The target is the bacterial 50S ribosomal protein L30.

Target sequence: MANTAGSRVLRITLKRSGIGCPRYQRETLRGLGLTRLGKTTTRHDSPSLQGRLRTVRHLIEVCEHES

Starting antibody Fv: VH: QVQLQESGPGLVKPSETLSLTCTVSGGSITSLSYEWGWIRQPPGKGLEWIGSILAGRNPFYNPSLKSRVTISVDTSKNQFSLKMNSMTAADTAVYYCARAVTLTRSGGKIKFYNYFDYWGQGTLVTVSS VL: QSALTQPPSVSGAPGQRVAISCTGSSAVNLGGNLVHWYQQLPRTAPKLLIYGNSNRPSGVPDRFSGSQSGTSASLVITGLQPEDEADYFCQSEDLSHNATVFGTGTKVTVL

All structures and binding effects described here are computed estimates, and it would take experiments to confirm them.

The first design makes the edit H:Y113→F in CDR-H3 (H: and L: mark the antibody's heavy and light chains, each numbered sequentially, and target residues have no prefix). The tyrosine only grazes R57. Predicted binding is essentially unchanged, and the starting design stays. The phenylalanine makes no lasting contact, but the pose shifts: H:E35 gains a salt bridge to R57, H:L54 moves from Q50 to T55, and H:L32 trades its packing on P47 for a backbone hydrogen bond to R54. The hydroxyl seems dispensable, with the gains and losses roughly cancelling.

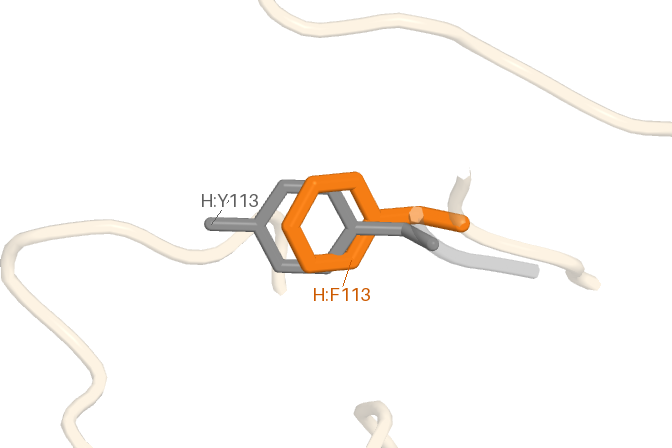
H:Y113→F is shown with the old side chain in gray and the new one in orange, with no target residue, otherwise blue, near enough to draw. Throughout, dashed lines are the polar contacts of just the one model drawn; the text follows the consensus of the predictions, so the two can differ.

In CDR-L3, L:S96→N replaces a serine whose backbone hydrogen-bonds to Y24. The modelled interface improves, making this the best design so far. Asparagine keeps the backbone bond and also rests against P22, while nearby L:N98 picks up a hydrogen bond to R57. The larger side chain probably helps by reaching a proline surface that serine leaves uncovered.

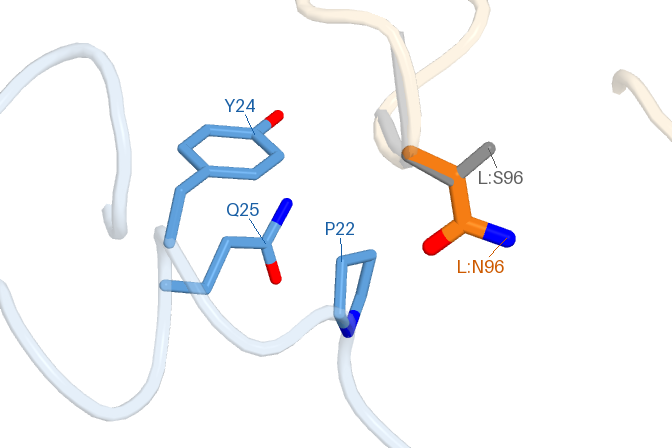
L:S96→N is shown with target residues P22, Y24 and Q25.

On that background, H:I110→K changes a CDR-H3 isoleucine that lies against L10, V62 and E64 on the target's strands and pairs its backbone with that of V62. Predicted binding is sharply reduced, and the edit is dropped. The variant cannot be placed reliably on the target, so there are no new contacts to read. A likely explanation is that a flexible, charged side chain is a poor substitute for a branched hydrocarbon on this largely nonpolar patch.

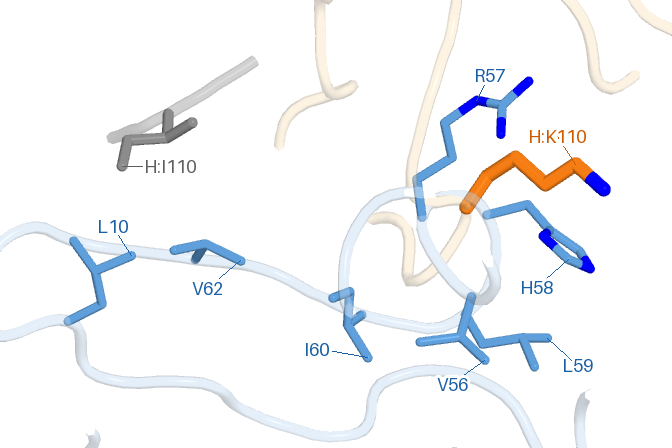
H:I110→K is laid onto the earlier design's pose, with target residues including L10, R57, I60 and V62.

The edit L:N98→K falls on a CDR-L3 asparagine that hydrogen-bonds to R54, T55 and R57 along a target helix. The predicted effect is strongly negative, so asparagine stays. Here too, no trustworthy pose emerges. Lysine is longer and its side chain cannot accept hydrogen bonds as the amide does, so it probably breaks up this network. A positive charge beside the arginines may add to the cost.

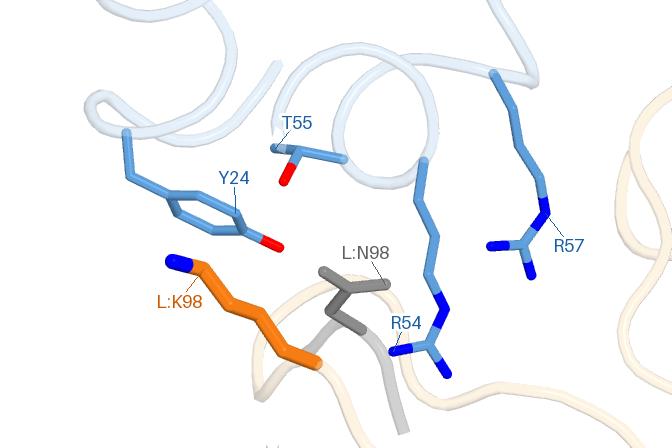
L:N98→K appears with target residues Y24, R54, T55 and R57.

The next design, L:N96→Y, replaces the recently introduced asparagine, which touches P22 and bonds to Y24 through its backbone. This edit is predicted to strengthen binding and is carried forward. Tyrosine preserves both contacts and adds a backbone hydrogen bond to Q25, although L:N98 loses its bond to T55. Aromatic rings pack well against proline, and the progression from serine to asparagine to tyrosine suggests that fuller coverage of P22 helps seat the loop.

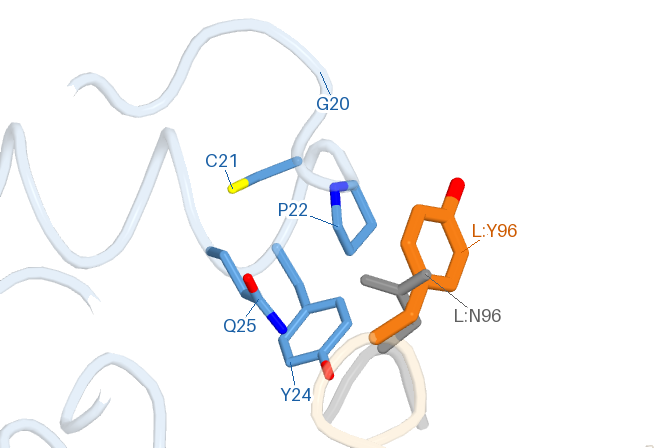
L:N96→Y is drawn beside target residues G20, C21, P22, Y24 and Q25.

Back in CDR-H3, H:F112→V exchanges a phenylalanine that sits against L53, R57 and V62. The modelled interface deteriorates, and phenylalanine is retained. Of those partners, valine reaches only R57. Some contacts appear elsewhere, such as H:L103 against Q50, but H:G108 loses its backbone pairing with E64 and H:R105 no longer packs against that residue. The ring apparently bridges the target's helix and strand, a span too wide for valine.

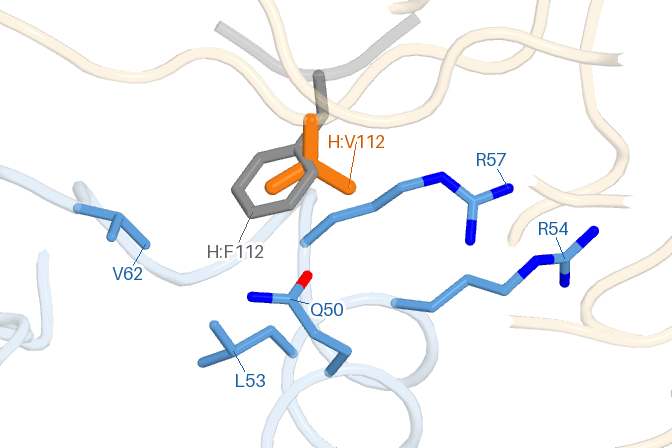
H:F112→V is shown among target residues Q50, L53, R54, R57 and V62.

In CDR-H2, H:R57→M alters an arginine that leans on P47. Predicted binding is reduced, and the edit is set aside. Methionine actually touches both P47 and S48, but its neighbours let go: H:L54 leaves R54, H:A55 leaves P47, and H:N58 loses its hydrogen bond to the P47 backbone. These losses along the loop probably outweigh both the local gain and the new bonds from L:N98 to Y24 and the T55 backbone.

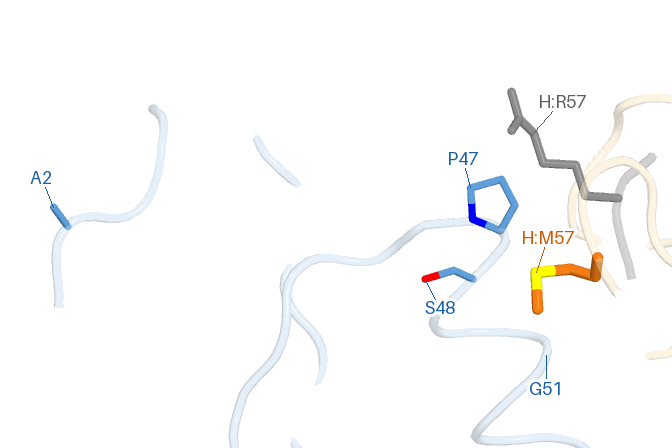
H:R57→M appears with target residues A2, P47, S48 and G51.

The design with H:L32→Y changes a CDR-H1 leucine in contact with P47 and Q50. The predicted effect is about neutral, so the best design so far keeps its leucine. Tyrosine retains those partners and also lies against A5, D45 and S46. The contacts do not explain why this wider footprint brings no benefit.

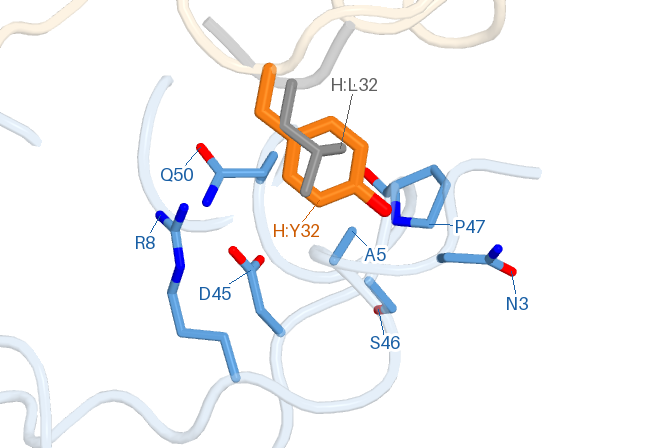
H:L32→Y is shown with target residues including A5, D45, S46, P47 and Q50.

Next, H:T102→Q replaces a CDR-H3 threonine that has no persistent contact with the target. Predicted binding is improved, and the edit joins L:Y96 in the best design so far. Glutamine only brushes Q50 and R54, which is too little to account clearly for the result. Its longer polar side chain may suit the edge of that helix, or removing a β-branched residue may ease the conformation of the loop.

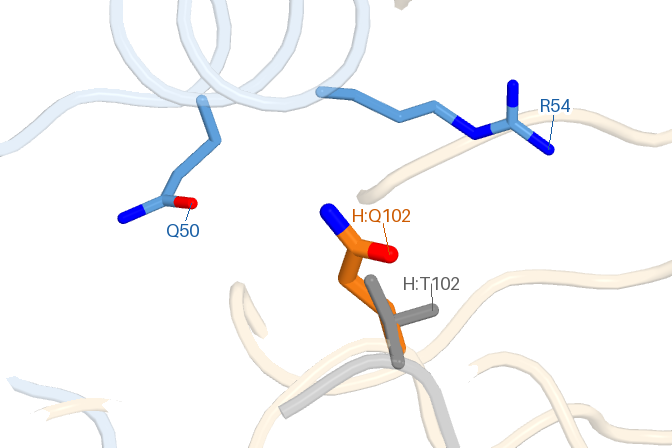
H:T102→Q is drawn with target residues Q50 and R54.

With L:N98→E, the edit again falls on the CDR-L3 asparagine, which now hydrogen-bonds to R54 and R57. The modelled interface deteriorates severely, and the edit is discarded. One might expect glutamate to pair with those arginines, yet it lies against Y24 and bonds to T55 instead. In CDR-H2, H:L54 comes off R54, and H:A55 and H:N58 lose their contacts with P47. Since both charges fare badly here, the position probably depends on the length and bonding geometry of a short, neutral amide.

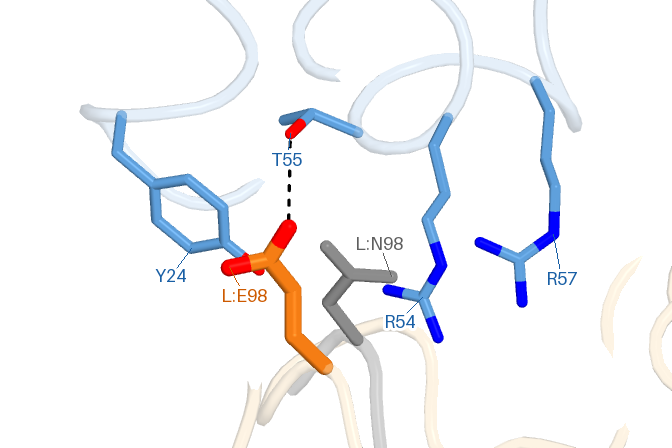
L:N98→E is shown alongside target residues Y24, R54, T55 and R57.

The edit H:I110→H puts histidine in place of the isoleucine that covers L10, V62 and E64 and bonds to the V62 backbone. It is predicted to weaken binding greatly and is not kept. As with lysine, no dependable bound arrangement is found. Histidine is flat and polar even when uncharged, so the two results together suggest a need for aliphatic packing next to the paired backbones.

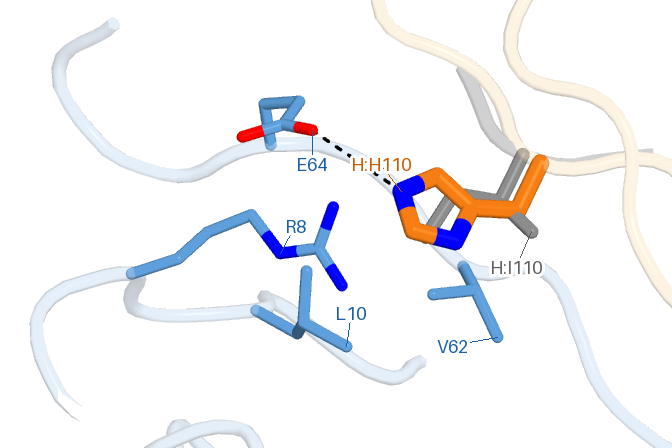
H:I110→H appears with target residues R8, L10, V62 and E64.

In CDR-L1, L:L34→R swaps a leucine that makes no stable contact with the target. Predicted binding is effectively unchanged, and leucine remains. Arginine finds no steady partner either, which presumably explains why so large a change in chemistry matters so little.

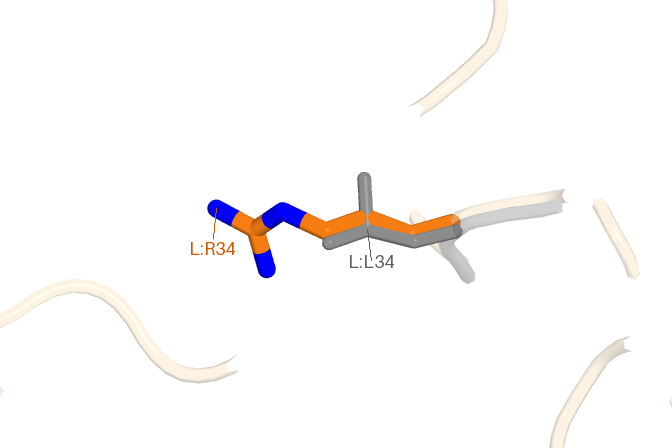
L:L34→R is shown with no target residue close enough to draw.

The design carrying H:F60→N replaces a CDR-H2 phenylalanine that lies against R54. Predicted binding is greatly reduced, so the edit goes no further. Asparagine hardly reaches R54, H:L54 loses Q50 and R54, and H:A55 loses P47, although H:R57 gains a contact with G51. The ring likely gives the target arginine a broad face to rest on and helps hold the surrounding loop in place.

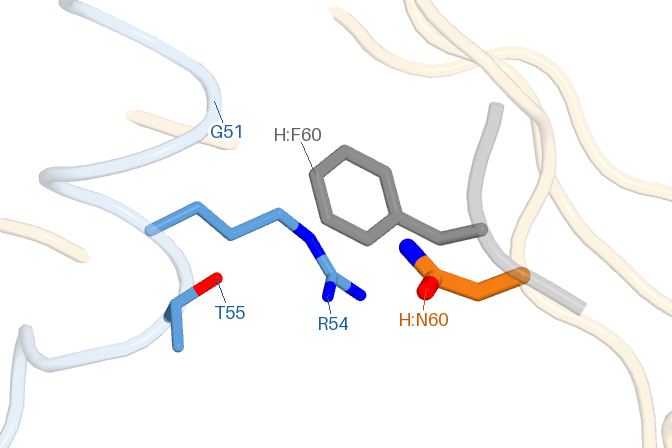
H:F60→N is drawn with target residues G51, R54 and T55.

In the same loop, H:A55→T changes an alanine that touches P47. The predicted effect is negative, and alanine is kept. Threonine has no consistent target contact, H:N58 loses its hold on P47 and G51, and H:L54 parts from R54. New contacts elsewhere, including H:R57 with G51 and H:R105 with R8, evidently do not compensate. The branched side chain may be too bulky to let the loop sit close to the helix.

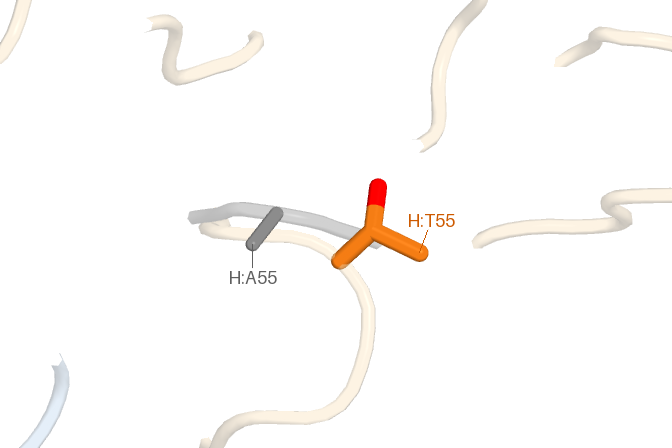
H:A55→T is shown with the old binder laid onto the new pose and no target residue near enough to draw.

The edit H:F60→D introduces aspartate where the phenylalanine meets R54. This is predicted to weaken binding substantially, and phenylalanine stays. Aspartate does form a salt bridge with R54, but H:L54 and H:A55 lose the same packing as they do with asparagine. That shared pattern points to removal of the ring as the cause, and a complementary charge apparently cannot make up for it.

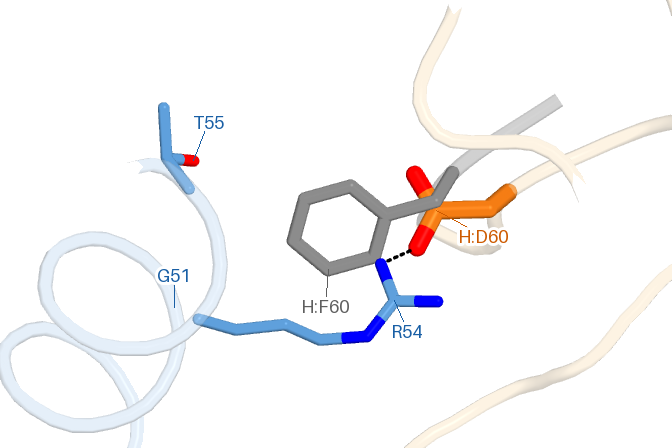
H:F60→D appears beside target residues G51, R54 and T55.

The best design overall is L:S96→Y/H:T102→Q, with the tyrosine reached by way of asparagine. Its predicted binding is greatly improved over the start, and its interface is modelled with confidence.

Final design: VH: QVQLQESGPGLVKPSETLSLTCTVSGGSITSLSYEWGWIRQPPGKGLEWIGSILAGRNPFYNPSLKSRVTISVDTSKNQFSLKMNSMTAADTAVYYCARAVQLTRSGGKIKFYNYFDYWGQGTLVTVSS VL: QSALTQPPSVSGAPGQRVAISCTGSSAVNLGGNLVHWYQQLPRTAPKLLIYGNSNRPSGVPDRFSGSQSGTSASLVITGLQPEDEADYFCQSEDLYHNATVFGTGTKVTVL

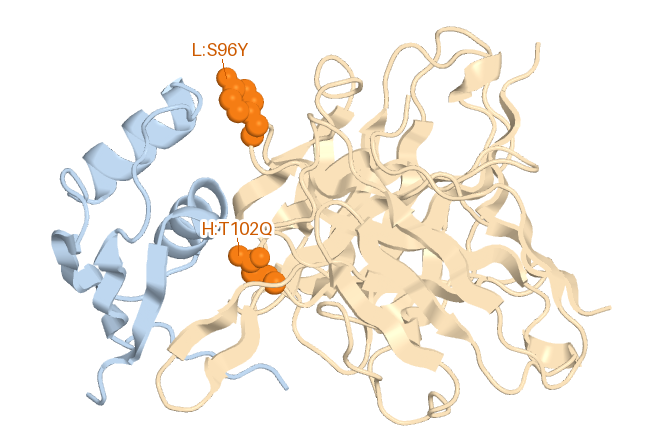
The whole final complex is shown with the target in pale blue, the binder in pale orange and the side chains of L:S96→Y/H:T102→Q as orange spheres.

The predictions favor a binder that holds both the target's strand from E61 to E64 and its helical surface from P47 to H58. On the strand, they favor an aliphatic side chain at H:I110 and a large aromatic one at H:F112, which reaches across to the helix. Backbone pairing through H:G108 and H:I110 accompanies this packing, as do salt bridges from H:R105 to D45 and E64 and from H:K109 to E61. Around the target's R54 and R57, the preference is for a ring at H:F60 and a short, neutral amide at L:N98. H:E35 and L:E93 already supply countercharges there, though none of these salt bridges is tested directly.

Near P47, the models prefer a small residue at H:A55 and arginine over methionine at H:R57. The predicted gains come from lightly engaged positions, with a tyrosine at L:96 against P22 and a glutamine at H:102 near Q50 and R54. The changes to avoid are polar replacements for H:I110 or H:F60, a smaller side chain at H:F112, either charge at L:N98, and edits that loosen CDR-H2 from the helix. An added contact or salt bridge does little for predicted binding when the packing around it is lost.